# Shaping a minibinder against an archaeal NFACT protein

The starting design is a 75-residue minibinder that lays its fourth strand alongside a strand of its target, an archaeal NFACT RNA-binding domain-containing protein.

Target: MVNNFRKFTLDTGKDILAGKDANSNDGLVAQSKPKDVLLHTLAPGSPFVNVGENPEKGELKEAAIFCASKSQAWRDVKKDVVVNWFYKKDTTKGKKDKPGLWHTKHEGKIVVKKDEIIRLIDSQSQ

Starting design: MKREFQFGDITASVEVDEEDNSVDIEYRDDRSGKPPVTVILFVSAAEVERLVKDDGALQRVVEELLDLVLEAARR

Predicted structure:
């Protein structure tokens, strides 16, 4: 199955993937390897982002800012956004779970400051 | 740089990462039996310099993030 993922390049030159909708989020998480690090905002309505195995801390930061910038939490209030990060191996999806819904059992949190989100959006010349 | 703060029943173990410009926190509530909650706050280099020199400022940042952690735990 081929999904249309969002791809973007970190400052290190690493390419990472993100979902665009509930179905591509499901595809992204499903194809992830057990030790891949994934990100999703604490609140509903964000892409899942796959930053791969053993990301550098700066790579994790950039991925978190990107995740926040495409989130409903950001669109709703334009304030700091909490992003969860977790390993693929710590995710589960029940047979009756809605598209895009995944459960996690062990996760860390990253607080993304609104100024970093604004800076990213400004840097993405449209 | 490492510090530890106490907020009622919650202990916060804090490391200020001067290389990656972050405040890395582990919140523990030993009474709850719940696993610790980890939080990373990315900051500017100027803020790192300020926080490593001013324990009161660092404690206030860690306390403000505690409210966020407690709010998240209620969900």
């Amino acid at each position: 199955m081929v999904n249309n993922f969002r791809k973007f390049t970190l400052d290190t030159g690493k390419d990472i993937l993100a979902g665009k909708d509930a179905n591509s989020n499901d595809g992204l998480v499903a194809q992830s390897k057990p030790k891949d690090v994934l990100l999703h905002t604490l609140a509903p309505g964000s892409p899942f982002v796959n930053v791969g195995e053993n990301p550098e801390k700066g790579e994790l930061k950039e991925a978190a800012i990107f995740c926040a910038s495409k989130s409903q939490a950001w669109r709703d209030v334009k304030k700091d956004v909490v992003v969860n990060w977790f390993y693929k191996k710590d995710t589960t999806k029940g047979k009756k779970d809605k598209p895009g819904l995944w459960h996690t059992k062990h996760e860390g949190k990253i607080v993304v400051k609104k100024d970093e989100i604004i800076r990213l959006i400004d840097s993405q010349s449209q | 740089m490492k510090r530890e703060f106490q907020f009622g029943d919650i202990t916060a173990s804090v490391e200020v990462d001067e290389e990656d410009n972050s405040v890395d926190i582990e919140y523990r509530d030993d009474r709850s039996g719940k696993p610790p909650v980890t939080v990373i706050l990315f900051v500017s280099a100027a803020e790192v310099e300020r926080l490593v020199k001013d324990d009161g400022a660092l404690q206030r940042v860690v306390e403000e993030l505690l409210d966020l952690v407690l709010e998240a735990a209620r969900r």

Binder Thr38 and Ile40 make backbone hydrogen bonds to the target strand carrying Lys109 and Val111. Binder Asp17, Ser22, Asp24 and Phe42 gather around target Lys57, which sits in a helix. The binder's second helix rests on target Leu42, Val82 and Val111.

Every structure and effect on binding described here is computed, not measured. Each trial alters the working design, the best one so far.

## Trial 1: aspartate 24 to glycine, valine 39 to leucine

In the binder's sheet, Asp24 forms a salt bridge with target Lys57, and Val39 grazes target Lys109 and Val111. What happens when both change?

Result: Predicted binding is sharply reduced, and no reliable bound structure emerges. Glycine removes a charge and may weaken the strand, though leucine could also contribute.

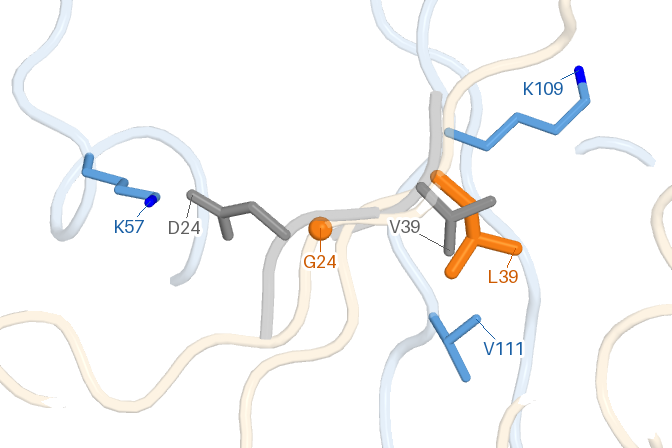
Aspartate 24 to glycine and valine 39 to leucine (old side chains gray, new orange), with target Lys57, Lys109 and Val111 (blue). Here and below, any dashes link polar atoms that lie close in one sampled model; the text counts only contacts that most of the models share.

## Trial 2: leucine 41 to methionine, phenylalanine 42 to tryptophan

On the fourth strand, Leu41 touches target Val111 and Lys113, while Phe42 meets target Lys57, Lys61 and Ile110. How do a longer chain and a larger ring fare?

Result: The modelled interface improves, and both replacements are kept. Each retains its partners, and binder Asp20 takes over Asp17's salt bridge to target Lys57. Tryptophan may cover the lysines' hydrocarbon stems better, but its effect cannot be separated from methionine's.

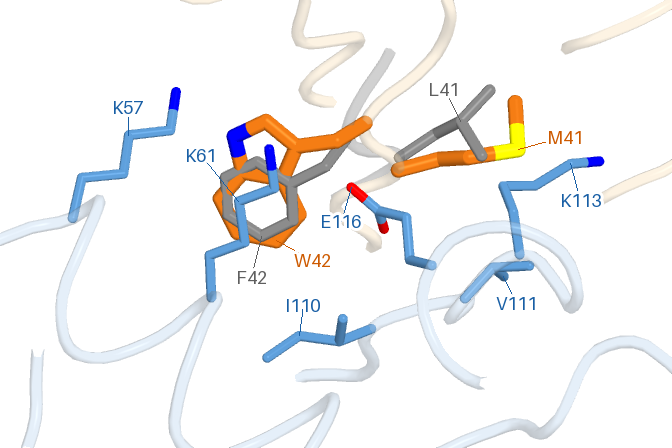
Leucine 41 to methionine and phenylalanine 42 to tryptophan, with target Lys57, Lys61, Ile110, Val111 and Lys113.

## Trial 3: methionine 41 to arginine, alanine 72 to isoleucine, arginine 75 to asparagine

Met41 lies against target Val111 and Lys113, helical Ala72 now lacks a steady partner, and terminal Arg75 brushes target Leu42. What does this trio do?

Result: It is predicted to be very harmful. Ile72 reaches target Leu42 and Lys109, but Asn75 has no lasting contact and Arg41 loses target Lys113, plausibly through charge repulsion.

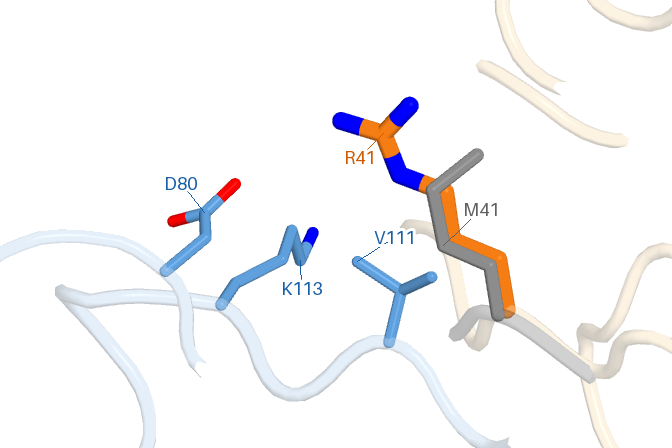
Methionine 41 to arginine, with target Asp80, Val111 and Lys113.

## Trial 4: serine 22 to glutamate, threonine 38 to glutamate, isoleucine 40 to threonine

Ser22, on the third strand, hydrogen-bonds to target Lys57, while Thr38 and Ile40 pair with the target strand. Does a more polar sheet suit this surface?

Result: The variant is far inferior by the score. Strand pairing persists, and Glu22 gains a salt bridge to target Lys57 as binder Asp24 loses one. The contacts alone do not explain the drop.

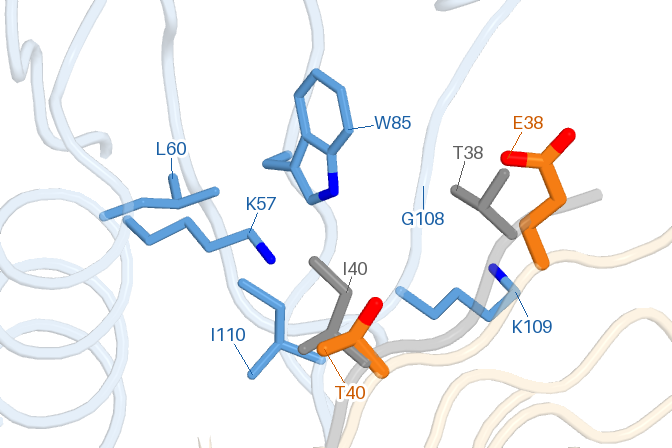
Threonine 38 to glutamate and isoleucine 40 to threonine, with target Lys57, Lys109 and Ile110.

## Trial 5: serine 22 to glutamate, isoleucine 40 to threonine, leucine 65 to isoleucine

Ser22 again starts on target Lys57, and Ile40 on the target strand. What if the third change falls on helical Leu65, which touches target Val111?

Result: Predicted binding is improved, and all three enter the working design. Glu22 again takes over Asp24's salt bridge, and Ile65 keeps target Val111. Binder Val39, Leu68 and Val69 gain contacts with target Lys109, Asp80 and Val82, respectively, suggesting a snugger fit. The contrast with trial 4 could reflect adding Ile65, keeping Thr38, or both.

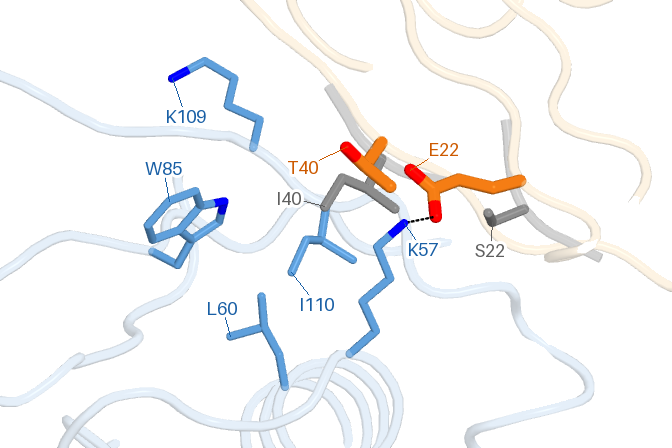
Serine 22 to glutamate and isoleucine 40 to threonine, with target Lys57, Lys109 and Ile110.

## Trial 6: valine 37 to isoleucine, leucine 68 to isoleucine, arginine 75 to lysine

Val37 touches target Lys109, helical Leu68 spans target Asp80, Val82 and Val111, and Arg75 now rests on target Ala43. Do such conservative replacements matter?

Result: They are expected to reduce affinity greatly. Ile37 keeps its partner, but Lys75 disengages, Ile68 only grazes target Val82, and binder Val69 loses that valine. Isoleucine, branching nearer the backbone, probably cannot match leucine's reach.

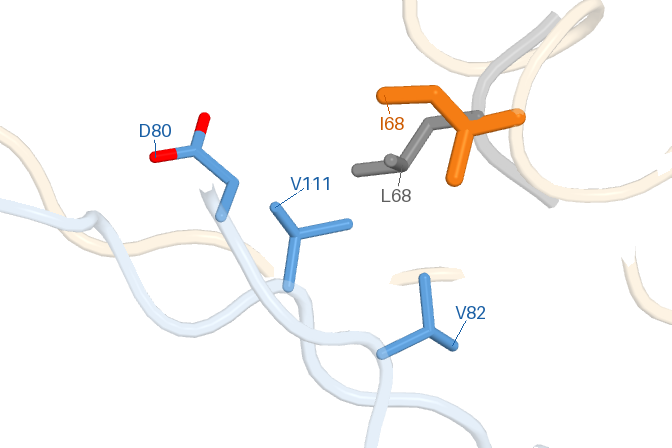
Leucine 68 to isoleucine, with target Asp80, Val82 and Val111.

## Trial 7: glutamate 22 to tyrosine, methionine 41 to tryptophan, leucine 68 to isoleucine

Glu22 pairs with target Lys57, while Met41 and Leu68 share target Val111. What do two aromatic rings and an isoleucine bring?

Result: The modelled interface deteriorates badly, leaving the binder's placement uncertain. Lost charge, added bulk and altered shape at 68 are all possible causes.

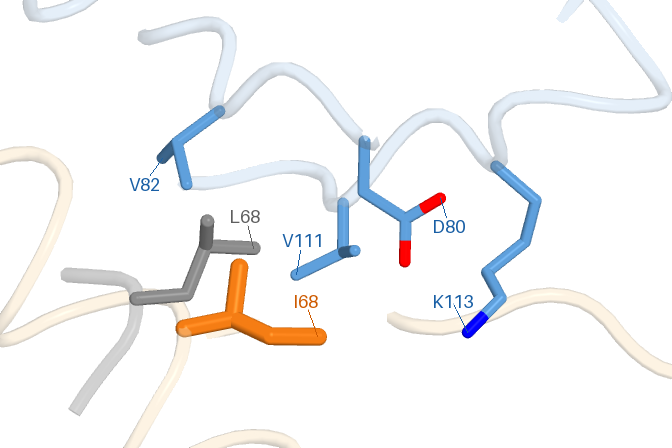
Leucine 68 to isoleucine, with target Asp80, Val82, Val111 and Lys113.

## Trial 8: methionine 41 to valine, isoleucine 65 to leucine, leucine 68 to glycine

All three binder residues touch target Val111. What follows when two of them shrink?

Result: Predicted binding falls steeply, with no dependable complex. The smaller residues probably uncover the hydrophobic patch, and glycine may also loosen the helix.

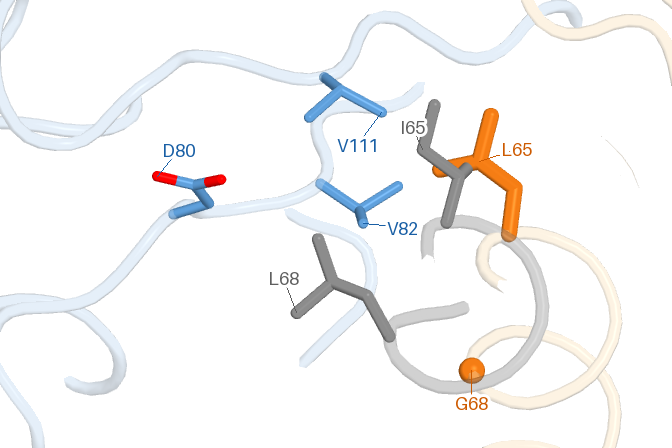
Isoleucine 65 to leucine and leucine 68 to glycine, with target Asp80, Val82 and Val111.

## Trial 9: glutamate 22 to methionine, leucine 68 to isoleucine, alanine 72 to leucine

Glu22 bridges to target Lys57, Leu68 covers the target's valine patch, and Ala72 now meets target Leu42 and Val82. How does a more hydrophobic face perform?

Result: It is far inferior by the score, and no convincing arrangement is found. Methionine cannot form a salt bridge, and either helix replacement might spoil the fit.

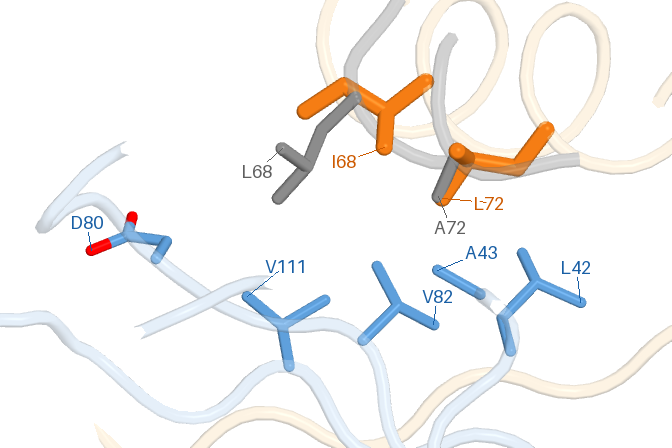
Leucine 68 to isoleucine and alanine 72 to leucine, with target Leu42, Asp80, Val82 and Val111.

## Trial 10: tyrosine 27 to arginine, valine 48 to leucine

Neither Tyr27, on the third strand, nor Val48, in the first helix, steadily touches the target. What does changing them do?

Result: The pair is predicted to be very harmful. Both remain out of contact, and binder Asp17 even regains its salt bridge to target Lys57. The contacts offer no explanation, though the binder's own fold may suffer.

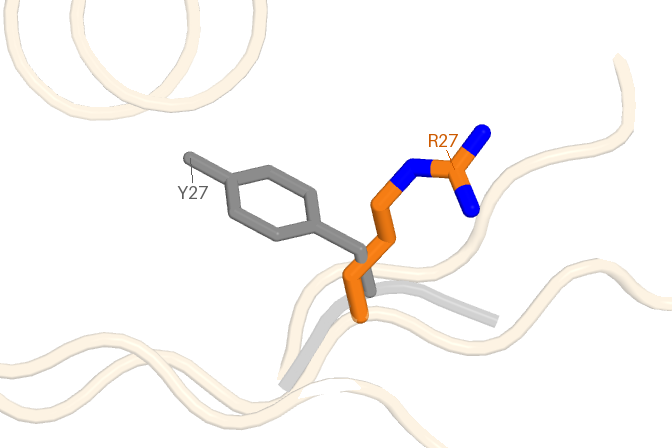
Tyrosine 27 to arginine, with no target residue near enough to draw.

## Trial 11: valine 37 to glutamate, threonine 38 to alanine, arginine 75 to tyrosine

Val37 leans on target Lys109, Thr38 bonds to that lysine's backbone, and Arg75 touches target Ala43. Does an acid beside the lysine, with these companions, help or hurt?

Result: Predicted binding is greatly reduced. Yet the backbone bond survives, Glu37 forms a salt bridge with target Lys109, and Tyr75 adds target Pro44. Perhaps losing two strand-favoring, beta-branched residues outweighs these gains.

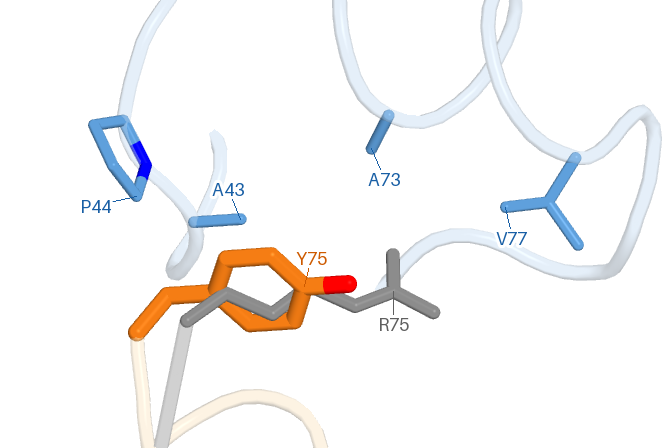
Arginine 75 to tyrosine, with target Ala43 and Pro44.

## Trial 12: threonine 38 to glutamate, tryptophan 42 to glutamate, isoleucine 65 to methionine

Thr38 pairs with target Lys109, Ile65 touches target Val111, and Trp42 covers target Lys57, Lys61 and Ile110. Do these lysines prefer acids or a ring?

Result: The replacements are expected to reduce affinity severely, and the binder finds no settled position. Charge probably cannot substitute for the ring's broad surface, although that replacement is not isolated.

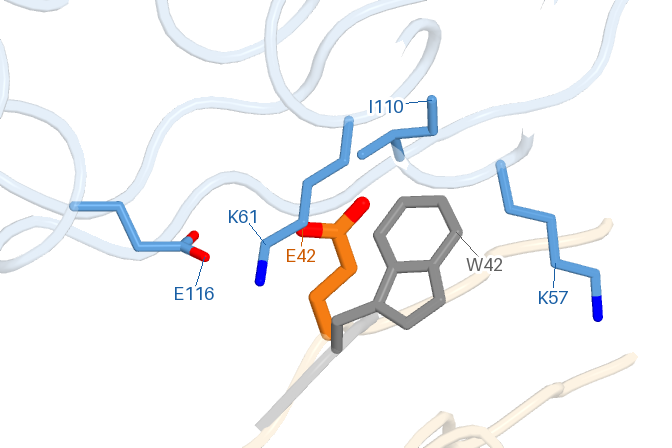
Tryptophan 42 to glutamate, laid onto the earlier design's pose, with target Lys57, Lys61, Ile110 and Glu116.

## Trial 13: leucine 68 to alanine, arginine 75 to glutamine

Leu68 contacts target Asp80, Val82 and Val111, and Arg75 contacts target Ala43. How do shorter side chains serve?

Result: The modelled interface deteriorates sharply, with no trustworthy structure. Alanine is probably too short to fill leucine's place.

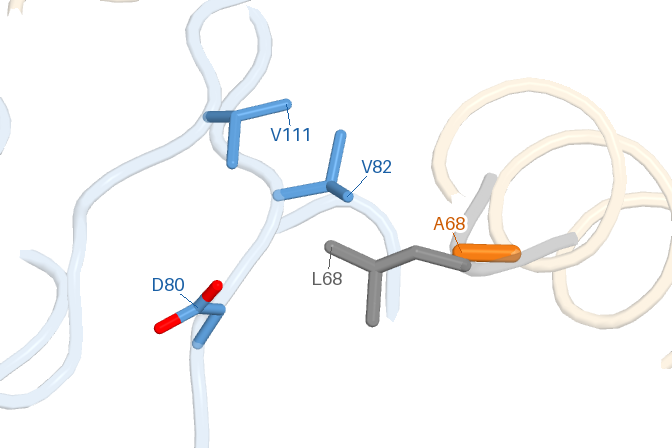
Leucine 68 to alanine, with target Asp80, Val82 and Val111.

## Trial 14: glutamate 15 to aspartate, threonine 38 to glutamate, arginine 75 to glutamine

Glu15, on the second strand, has no steady target partner, Thr38 pairs with target Lys109, and Arg75 touches target Ala43. What does a more negative binder do?

Result: It is superior by the score and becomes the working design. Contacts are unchanged, so better charge matching with this lysine-rich site is only a possible reason. Glu38 and Gln75 both appeared in inferior variants, which suggests that context matters and points to Ala68 as trial 13's problem.

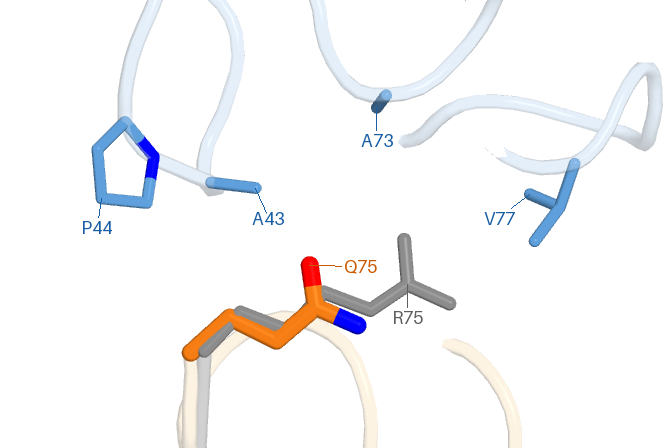
Arginine 75 to glutamine, with target Ala43 and Pro44.

## Trial 15: methionine 41 to arginine, alanine 73 to leucine

Met41 rests on target Val111 and Lys113, and helical Ala73 skims target Leu42. How does arginine fare in this setting?

Result: Predicted binding is much reduced, and the complex is uncertain. As in trial 3, a positive charge beside target Lys113 is suspect, though Leu73 may contribute.

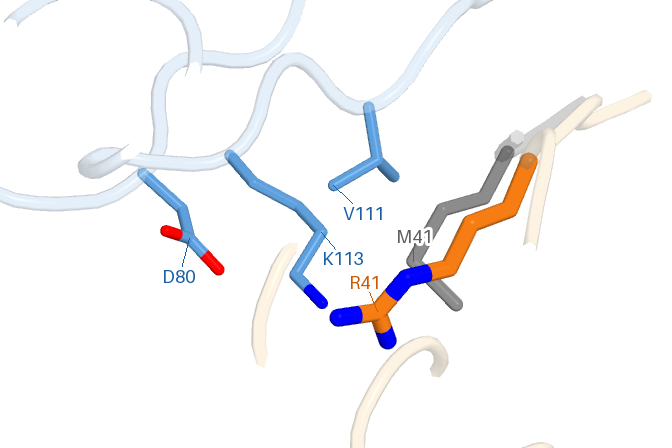
Methionine 41 to arginine, with target Asp80, Val111 and Lys113.

## Trial 16: glutamate 22 to glutamine, tryptophan 42 to asparagine, alanine 72 to leucine

Glu22 and Trp42 both engage target Lys57, while Ala72 touches target Leu42. What comes of two amides and a larger helix residue?

Result: Together they are predicted to be very harmful, yielding no reliable placement. Removing both charge and ring probably weakens the hold on target Lys57, and Leu72 may crowd its neighbors.

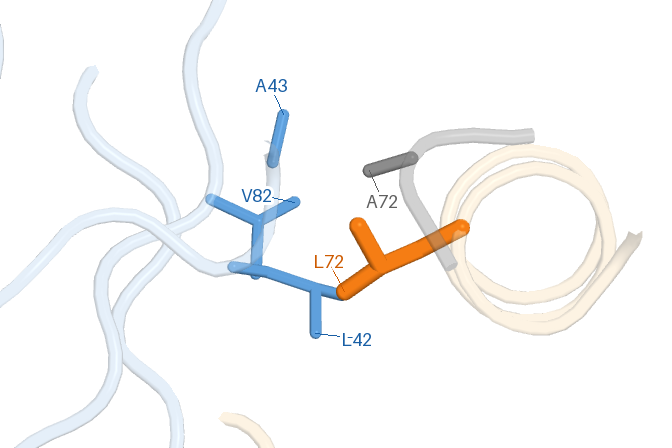
Alanine 72 to leucine, laid onto the earlier design's pose, with target Leu42, Ala43 and Val82.

## Trial 17: threonine 40 to isoleucine, valine 69 to tryptophan, glutamine 75 to valine

Thr40 pairs with the target strand, helical Val69 touches target Val82 and Lys109, and Gln75 meets target Ala43. What does extra hydrophobic bulk do?

Result: The variant is far inferior by the score. Ile40 and Trp69 keep their partners, but Val75 disengages and binder Leu68 loses target Val111. The large ring may nudge the helix away.

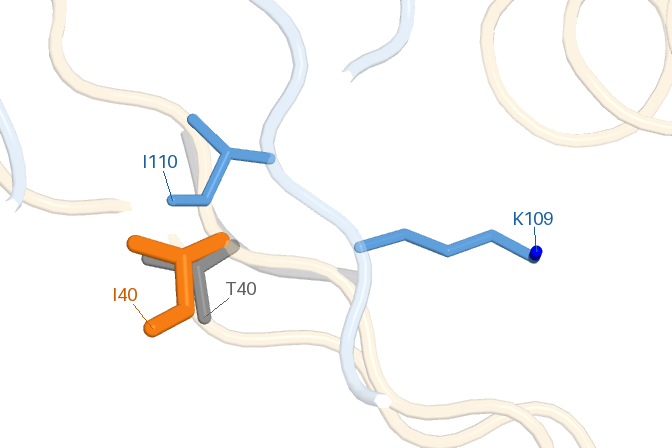
Threonine 40 to isoleucine, with target Lys109 and Ile110.

## What this target wants

The best design comes from trial 14 and also carries the replacements of trials 2 and 5. Its interface is confidently modelled, and its predicted binding is greatly improved over the start.

Final design: MKREFQFGDITASVDVDEEDNEVDIEYRDDRSGKPPVEVTMWVSAAEVERLVKDDGALQRVVEEILDLVLEAARQ

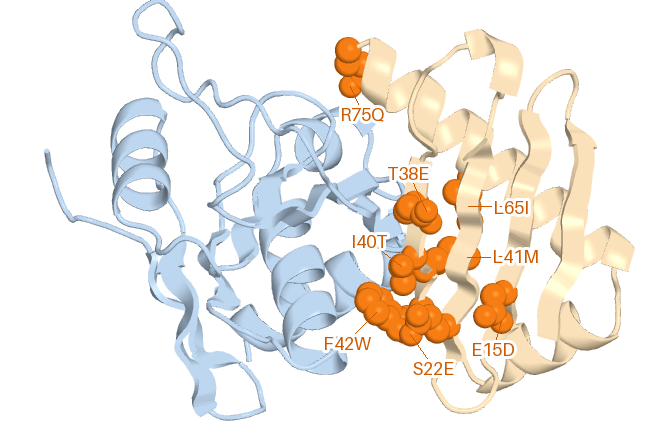
The final complex, with target pale blue, binder pale orange and side chains that differ from the start as orange spheres.

Because replacements always came in groups, the preferences of single positions are inferences. The predictions favor backbone pairing from binder positions 38 and 40 to target Lys109 and Val111, supported by valines at 37 and 39. They favor acids at binder 20 and 22 for target Lys57, an uncharged methionine at 41, and a broad aromatic ring at 42.

On the binder's helix, they favor leucine at 68 against target Asp80, Val82 and Val111, since every variant replacing it fares much worse. Modest hydrophobic residues, binder Ile65, Val69 and Ala72, complete that face, and Gln75 rests on target Ala43.

The predictions argue against arginine at 41, small polar residues at 42, extra bulk at 69, 72 or 73, and glycine within a strand or helix. They also caution that neither an added contact nor distance from the interface makes a replacement safe.